Edits to a minibinder against a Sutterella PTS EIIA type-2 domain-containing protein

The target is a PTS EIIA type-2 domain-containing protein from Sutterella.

Target sequence: MNKLSTYITLEAVRLDLNLSSLKRLFEEAGLALESAYGIPHDEAFTALNERERLGSTALGFGCAVPHARLTGLEEPAVVLLRTLEPLKVPSPDKTGAQLFIVILAPEDGADDHLELLRETAELFSDAEARETLLKASTPVEVCEFLTHWETAQTAAAQ

Starting binder sequence: MTDEQRYRILQSLINIARYYKRYSPGDPEYVRRFLDRLEEYIDEAPLSPEHRRRLRRELDELRR

Computed backbone of the complex, before any changes:
């Protein structure tokens, strides 16, 4: 069982977002985080926006992992967003970003935060996973896929 | 997963650790735990000797 699937609920998945800027992406992320977990959307937006101003979180292959630490958070909060079109963001391979896993982490708990970041990077490095997530029609399909997805460490151990 | 893909994943995590080191100066214990866990990932990954050397050099620089 990967860690990502334990933090992503149906309300945390937003597909087919018709938006064209990272600022609007963070607004939608804040709304999703509020709806799913009760986190104030303006605090989420501010934390994510301030983090991104310090350096892009794009990983390549049309994927990004926006993240920030948030004061008062007891456990990590994760949402998955997909836009209709790739956003123009600095990325290592100039593909922008269309798939986003957004992570808010407690001020403590570095291990959990790093583990979620590692799993996200592994997920987005998997071409079949990216294709599945890009083609998914419903949040149920996304959650079902993530529940059964295996990290490289788990797959190697079997 | 290829050696190059594993290297890129770990390089991305190092870049995130670099961000936390630079912009979280009041929380050195958080950064240290982040780096300790990242070191475990680097040691566990089936990396070529050259990629492992590069990643460990970068990690060592972050610990200074």
């Amino acid at each position: 069982m990967n860690k990502l699937s334990t933090y992503i609920t149906l309300e945390a998945v937003r597909l087919d977002l018709n938006l064209s800027s990272l600022k609007r992406l963070f607004e939608e992320a804040g709304l999703a985080l509020e709806s799913a977990y009760g986190i104030p959307h303006d605090e989420a937006f501010t934390a994510l926006n301030e983090r991104e101003r310090l350096g892009s979180t794009a990983l390549g292959f049309g994927c990004a992992v926006p993240h920030a630490r948030l004061t008062g958070l007891e456990e990590p909060a994760v949402v998955l967003l997909r836009t209709l079109e790739p956003l123009k963001v600095p990325s290592p391979d100039k593909t922008g970003a269309q798939l986003f896993i957004v992570i808010l982490a407690p001020e403590d708990g570095a291990d959990d935060h790093l583990e979620l970041l590692r799993e996200t990077a592994e997920l987005f490095s998997d071409a079949e996973a990216r294709e599945t997530l890009l083609k998914a029609s419903t949040p149920v399909e996304v959650c079902e896929f993530l529940t059964h997805w295996e990290t490289a460490q788990t797959a190697a151990a079997q | 997963m290829t050696d190059e893909q594993r290297y890129r994943i770990l390089q991305s995590l190092i870049n995130i650790a670099r961000y936390y080191k630079r912009y979280s100066p009041g929380d050195p214990e958080y950064v240290r735990r982040f780096l300790d866990r990242l070191e475990e990932y680097i040691d566990e990954a089936p990396l070529s000797p050259e990629h492992r050397r590069r990643l460990r050099r970068e990690l060592d620089e972050l610990r200074r």

All structures here, and all judgements of whether an edit strengthens, weakens or preserves binding, are computed rather than measured.

1. How would you characterise the effect of I9V on binding? Predicted binding improves greatly. In the binder's first helix, I9 packs against the target's A121, E122 and S125, while valine touches only A121 and E122. The smaller side chain may let the helices sit together more comfortably. This variant becomes the parent, the best design so far, on which the next edit is made.

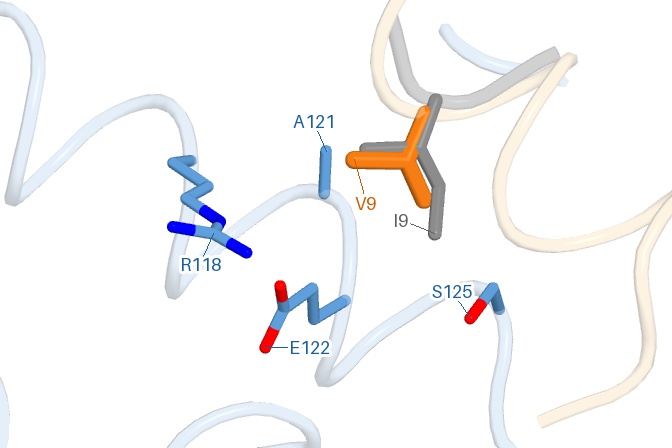
I9V beside target R118, A121, E122 and S125, with the old side chain gray, the new one orange and target residues blue, as in all close-ups. These views use one predicted model apiece and draw its polar contacts as dashes; some don't hold up in repeat predictions, and the text doesn't count them.

2. Would D27Y count as an affinity-maturing edit? No, it sharply erodes predicted affinity. D27, in a binder loop, forms a salt bridge with the target's R69. Tyrosine packs against R69 and E107 and hydrogen-bonds to E107, but this apparently cannot replace the charge pairing. D27 stays.

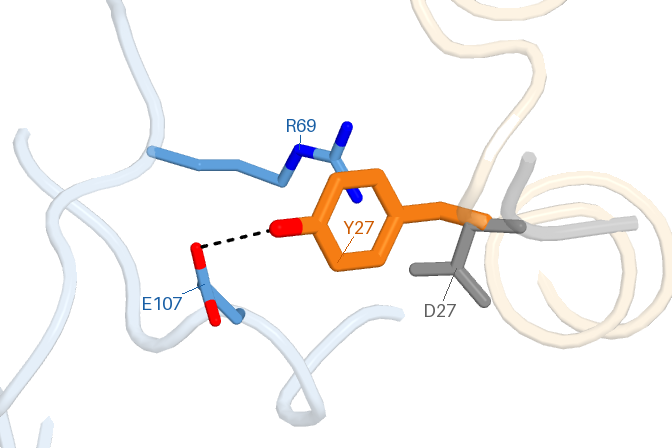
D27Y with target R69 and E107.

3. Can the Y41E variant out-bind the parent? No, it is predicted to fall far short. Y41, in the binder's second helix, lies against the target's L114 and R118. Glutamate forms a salt bridge with R118, and binder Y30 gains a hydrogen bond to target H113. However, the glutamate leaves L114 and sits near the target's like-charged E115, which probably costs more. Y41 is kept.

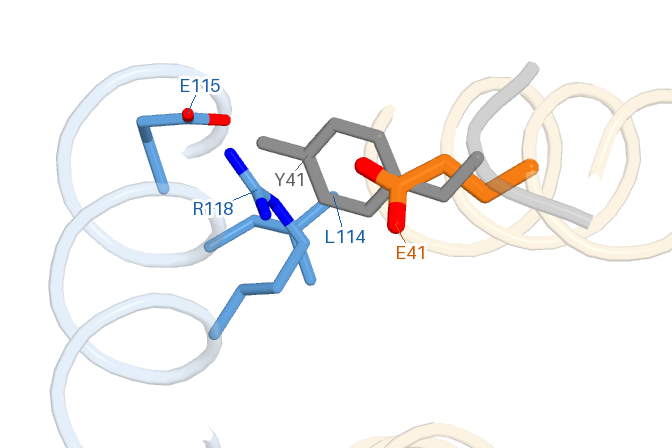
Y41E with target L114, E115 and R118.

4. If we swap in Y19A, does the binder hold the target any differently? Yes, its modelled hold weakens. From the first helix, Y19 rests on the target's R51, L54 and G55, whereas alanine only grazes R51 and L54. This patch seems to need a larger side chain, and the edit is dropped.

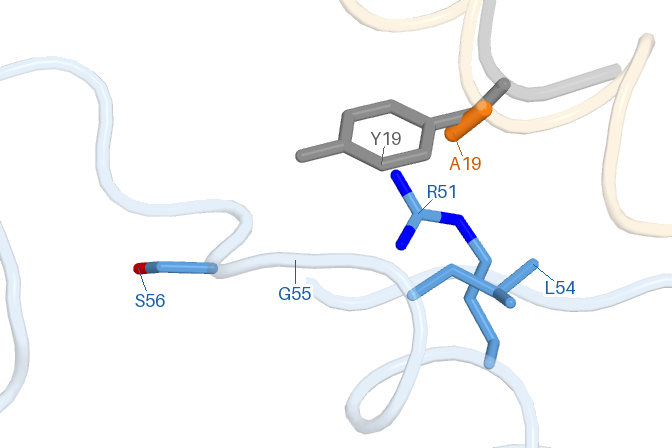
Y19A with target R51, L54, G55 and S56.

5. Does L38V make this a better binder? No, a much worse one in the prediction. L38, in the second helix, only brushes the target's L114, and valine actually makes fuller contact, so the contacts do not explain the loss. Valine's weaker preference for helices, or poorer packing within the binder, may be responsible. L38 stays.

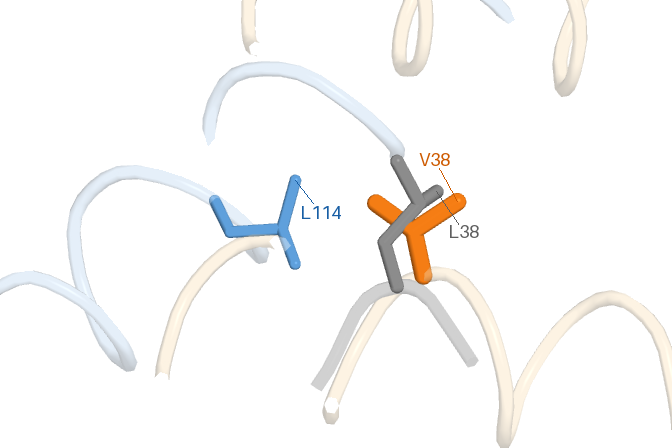
L38V with target L114.

6. What does R8E+F34Y do to binding? Predicted binding suffers badly. R8, in the first helix, lies against the target's loop residue F61, while glutamate finds no lasting partner. In the second helix, Y34 touches target L114 and L117 as F34 does, but brings a hydroxyl to a greasy patch. Binder Y20 also loses contact with target H67. This step cannot separate the two edits, and neither is kept.

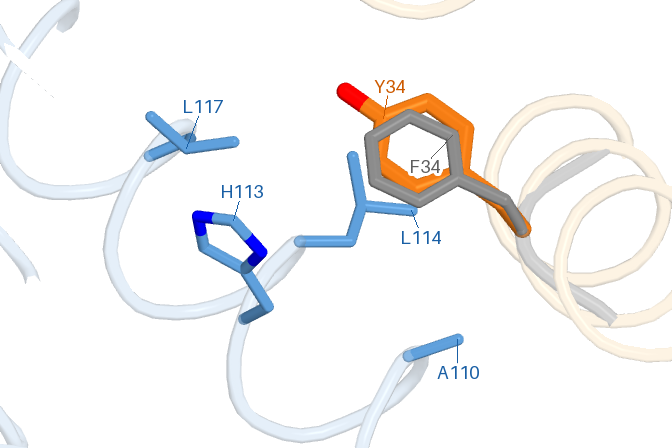
F34Y with target A110, H113, L114 and L117.

7. Would Y19F be considered affinity-maturing? Yes, predicted affinity rises. Phenylalanine keeps the packing on the target's R51 and L54, although it leaves G55 and binder R8 slips off target F61. Taken with step 4, this suggests that the ring does the work and the hydroxyl is better omitted. Y19F joins the parent.

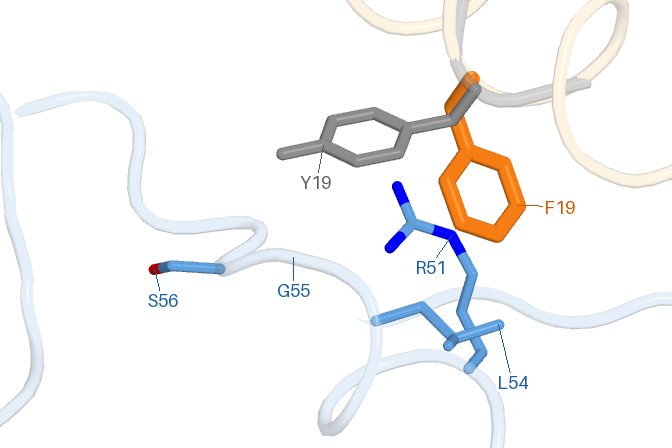
Y19F with target R51, L54, G55 and S56.

8. Can Y20F+L38S out-bind the parent? No, it is expected to trail far behind. Y20, in the first helix, packs against the target's H67, R69 and H113 and hydrogen-bonds to H113; phenylalanine retains only the H113 packing. S38, like leucine, just skims target L114, but may support the binder's fold less well. New contacts from binder F19, Y30 and R33 to target G55, H113 and A110, respectively, do not compensate. Either edit could be responsible, and both are dropped.

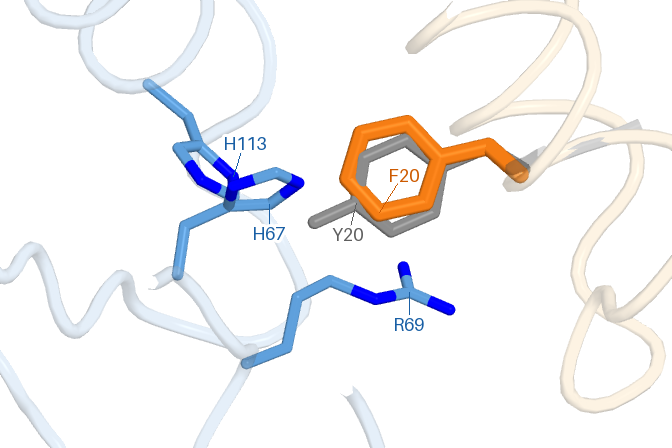
Y20F with target H67, R69 and H113.

9. With Y23D swapped in, does the binder's grip change? Yes, the predicted grip is much weaker. At the end of the first helix, both side chains touch the target's L54, though binder M1 loses contact with target A152 in the variant. A small, charged carboxylate is probably a poorer neighbour for leucine than a ring is. The parent is unchanged.

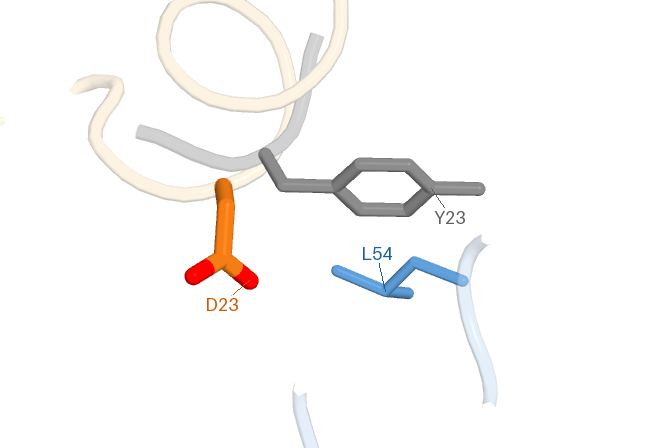
Y23D with target L54.

10. Does Y30F make the binder better? No, it is computed to be about the same. Y30, in the second helix, packs against the target's R69, E107, D108 and A110, and phenylalanine keeps all but D108. The hydroxyl appears dispensable in this parent, but with no clear gain, Y30 stays.

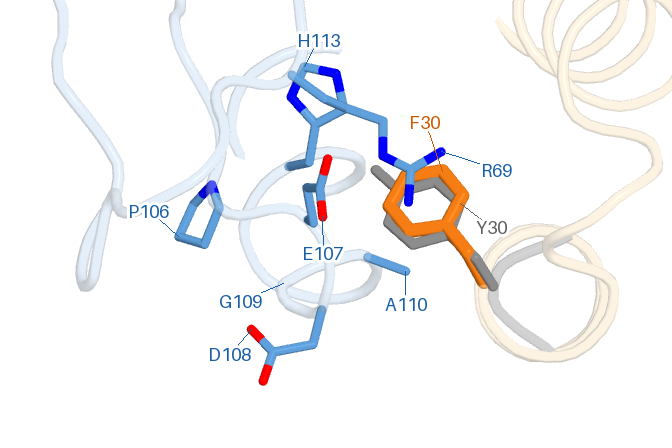
Y30F with target R69, P106, E107, D108, G109, A110 and H113.

11. How does S24D affect binding? Predicted binding drops steeply. S24, in the loop after the first helix, hydrogen-bonds to the target's R69. Aspartate might seem a natural partner for arginine, yet it makes no stable target contact. A second negative charge near binder D27 may unsettle the loop. S24 is retained.

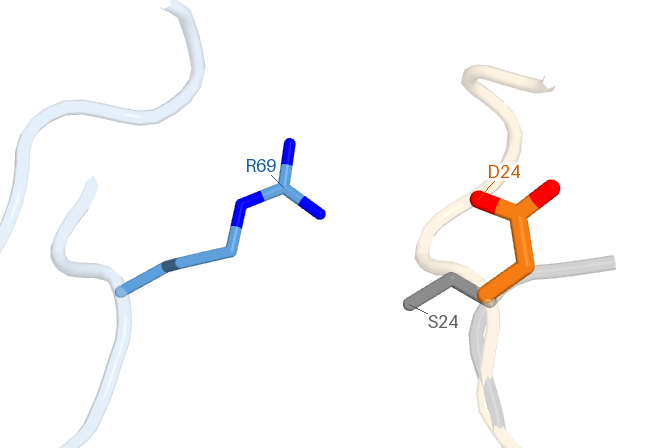
S24D with target R69.

12. Is Q5H an affinity-maturing edit? No, it lowers predicted affinity. Q5, early in the first helix, hydrogen-bonds to the backbone of the target's S125, which histidine hardly reaches. Glutamine's flexible amide is probably better placed to make that bond, and Q5 stays.

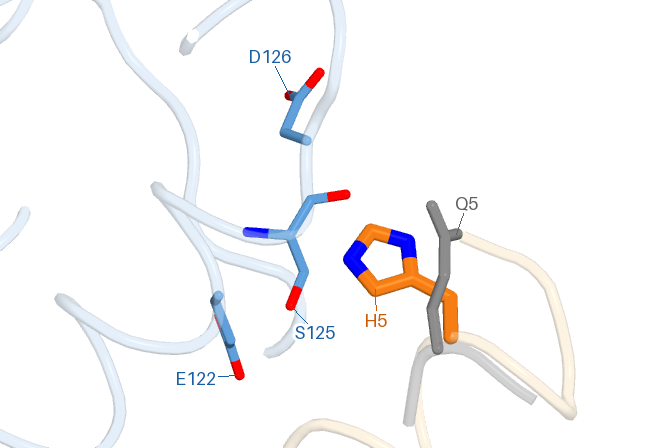
Q5H with target E122, S125 and D126.

13. Can the Y30L variant outdo the parent? No, its predicted binding falls well short. Leucine keeps the target's R69 and A110 but gives up E107 and D108, and binder S24 loses its hydrogen bond to R69. Binder F19, R33 and F34 pick up contacts with target G55, A110 and H113, respectively, without making up the loss. Since phenylalanine is tolerated, the position seems to need an aromatic ring that reaches E107. The edit is discarded.

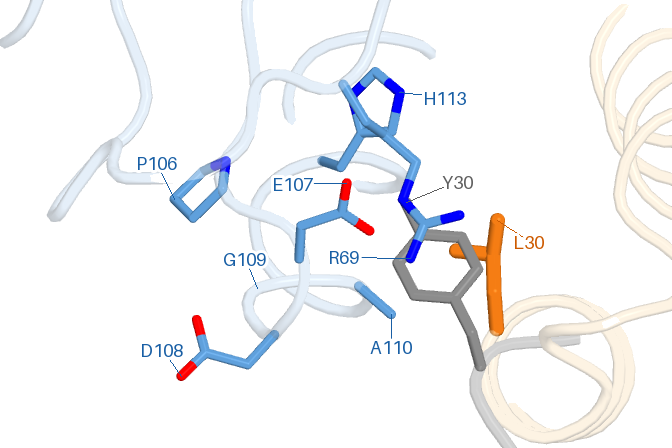
Y30L with target R69, P106, E107, D108, G109, A110 and H113.

14. If we swap in Y23H+R37K, does the binder hold on any differently? Yes, it is predicted to hold on better. H23 still packs against the target's L54, preserving a ring where aspartate fares badly. In the second helix, K37 lies against target L114 as arginine does. Meanwhile, the hydrogen bond to target H113 passes from binder Y20 to Y30. These contacts do not clearly explain the gain, and neither edit can be credited alone. Both enter the parent.

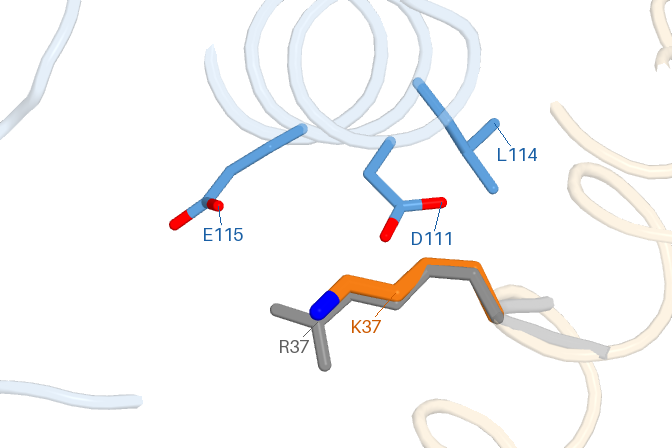
R37K with target D111, L114 and E115.

15. Does F34Y on its own make a better binder? No, the prediction is for a worse one. In this parent, F34 nestles against the target's A110, H113, L114 and L117, while tyrosine keeps only L114. Binder Y20 loses target H67 and takes back the H113 hydrogen bond from Y30. The hydroxyl probably fits poorly in this largely nonpolar site, consistent with step 6. F34 stays.

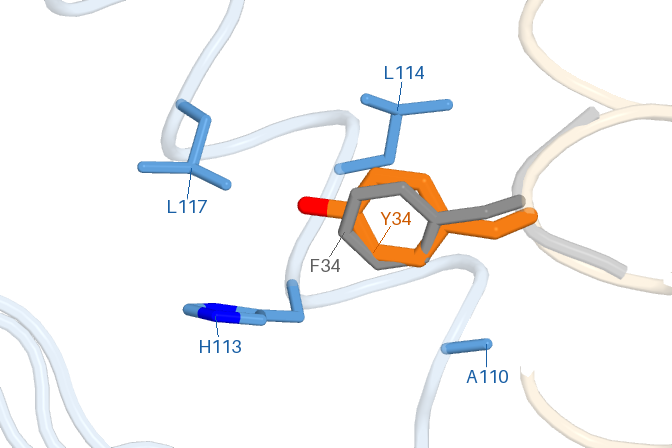
F34Y with target A110, H113, L114 and L117.

16. How would you describe the effect of R54E on binding? Predicted binding is essentially unaltered. This position lies in the binder's third helix, where neither arginine nor glutamate makes lasting contact with the target, which likely explains why reversing the charge matters so little. The parent keeps R54.

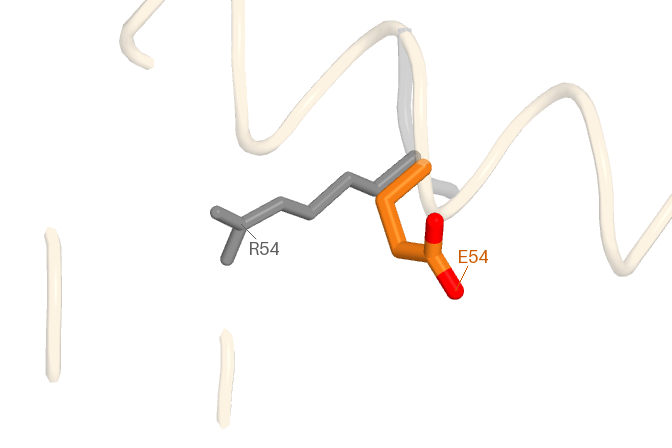
R54E, with no target residue close enough to be drawn.

17. Would L13D count as affinity-maturing? No, predicted affinity falls heavily. L13, in the middle of the first helix, packs against the target's L114, L117 and R118. The aspartate variant cannot be placed reliably on the target, so its contacts are unknown. Burying a charge against those leucines is the likely problem, and L13 stays.

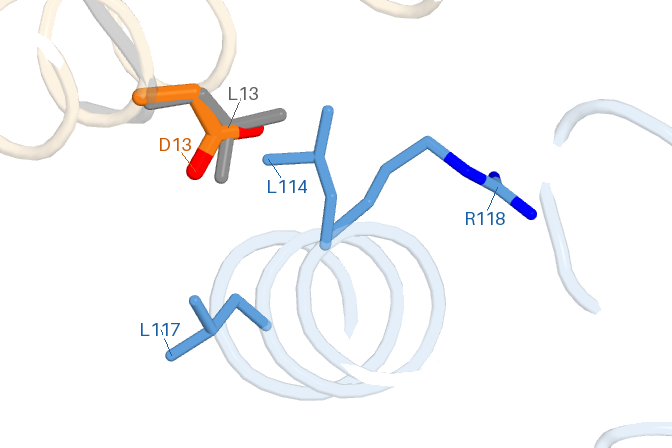
L13D, laid onto the parent's pose, with target L114, L117 and R118.

The best design overall comes from step 14 and carries I9V+Y19F+Y23H+R37K. It is predicted to bind far better than the starting design, and its interface is modelled with confidence.

Final binder sequence: MTDEQRYRVLQSLINIARFYKRHSPGDPEYVRRFLDKLEEYIDEAPLSPEHRRRLRRELDELRR

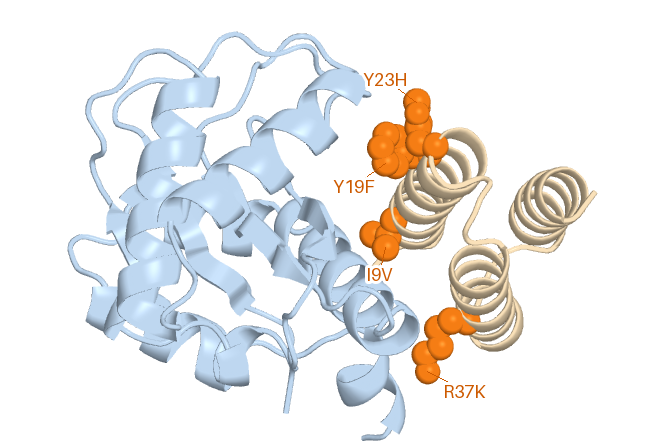
The whole final complex, with the target pale blue, the binder pale orange and side chains that differ from the start shown as orange spheres.

The predictions favor nonpolar cover for the target helix bearing L114 and L117, supplied by binder L13, I16, F34 and the ring of Y41, with K37 alongside. Further along that helix, they favor a compact valine at binder position 9 against target A121 and E122, and glutamine at 5 to reach the S125 backbone. The target's R51 and L54 patch suits rings, with phenylalanine at binder position 19 and histidine at 23, the latter tested only together with K37.

Around the target's R69, the favored arrangement is D27 for the salt bridge, an aromatic side chain at binder position 30, and Y20 against target H67 and H113. Binder S24 and L38 are worth keeping, although neither makes a firm target contact in the final model.

The predictions argue against acidic side chains at binder positions 13, 23, 24 and 41, a hydroxyl on the ring at 34, and non-aromatic replacements at 19 or 30. A new salt bridge or hydrogen bond is not expected to help this binder if it costs the packing or charge pairing already in place.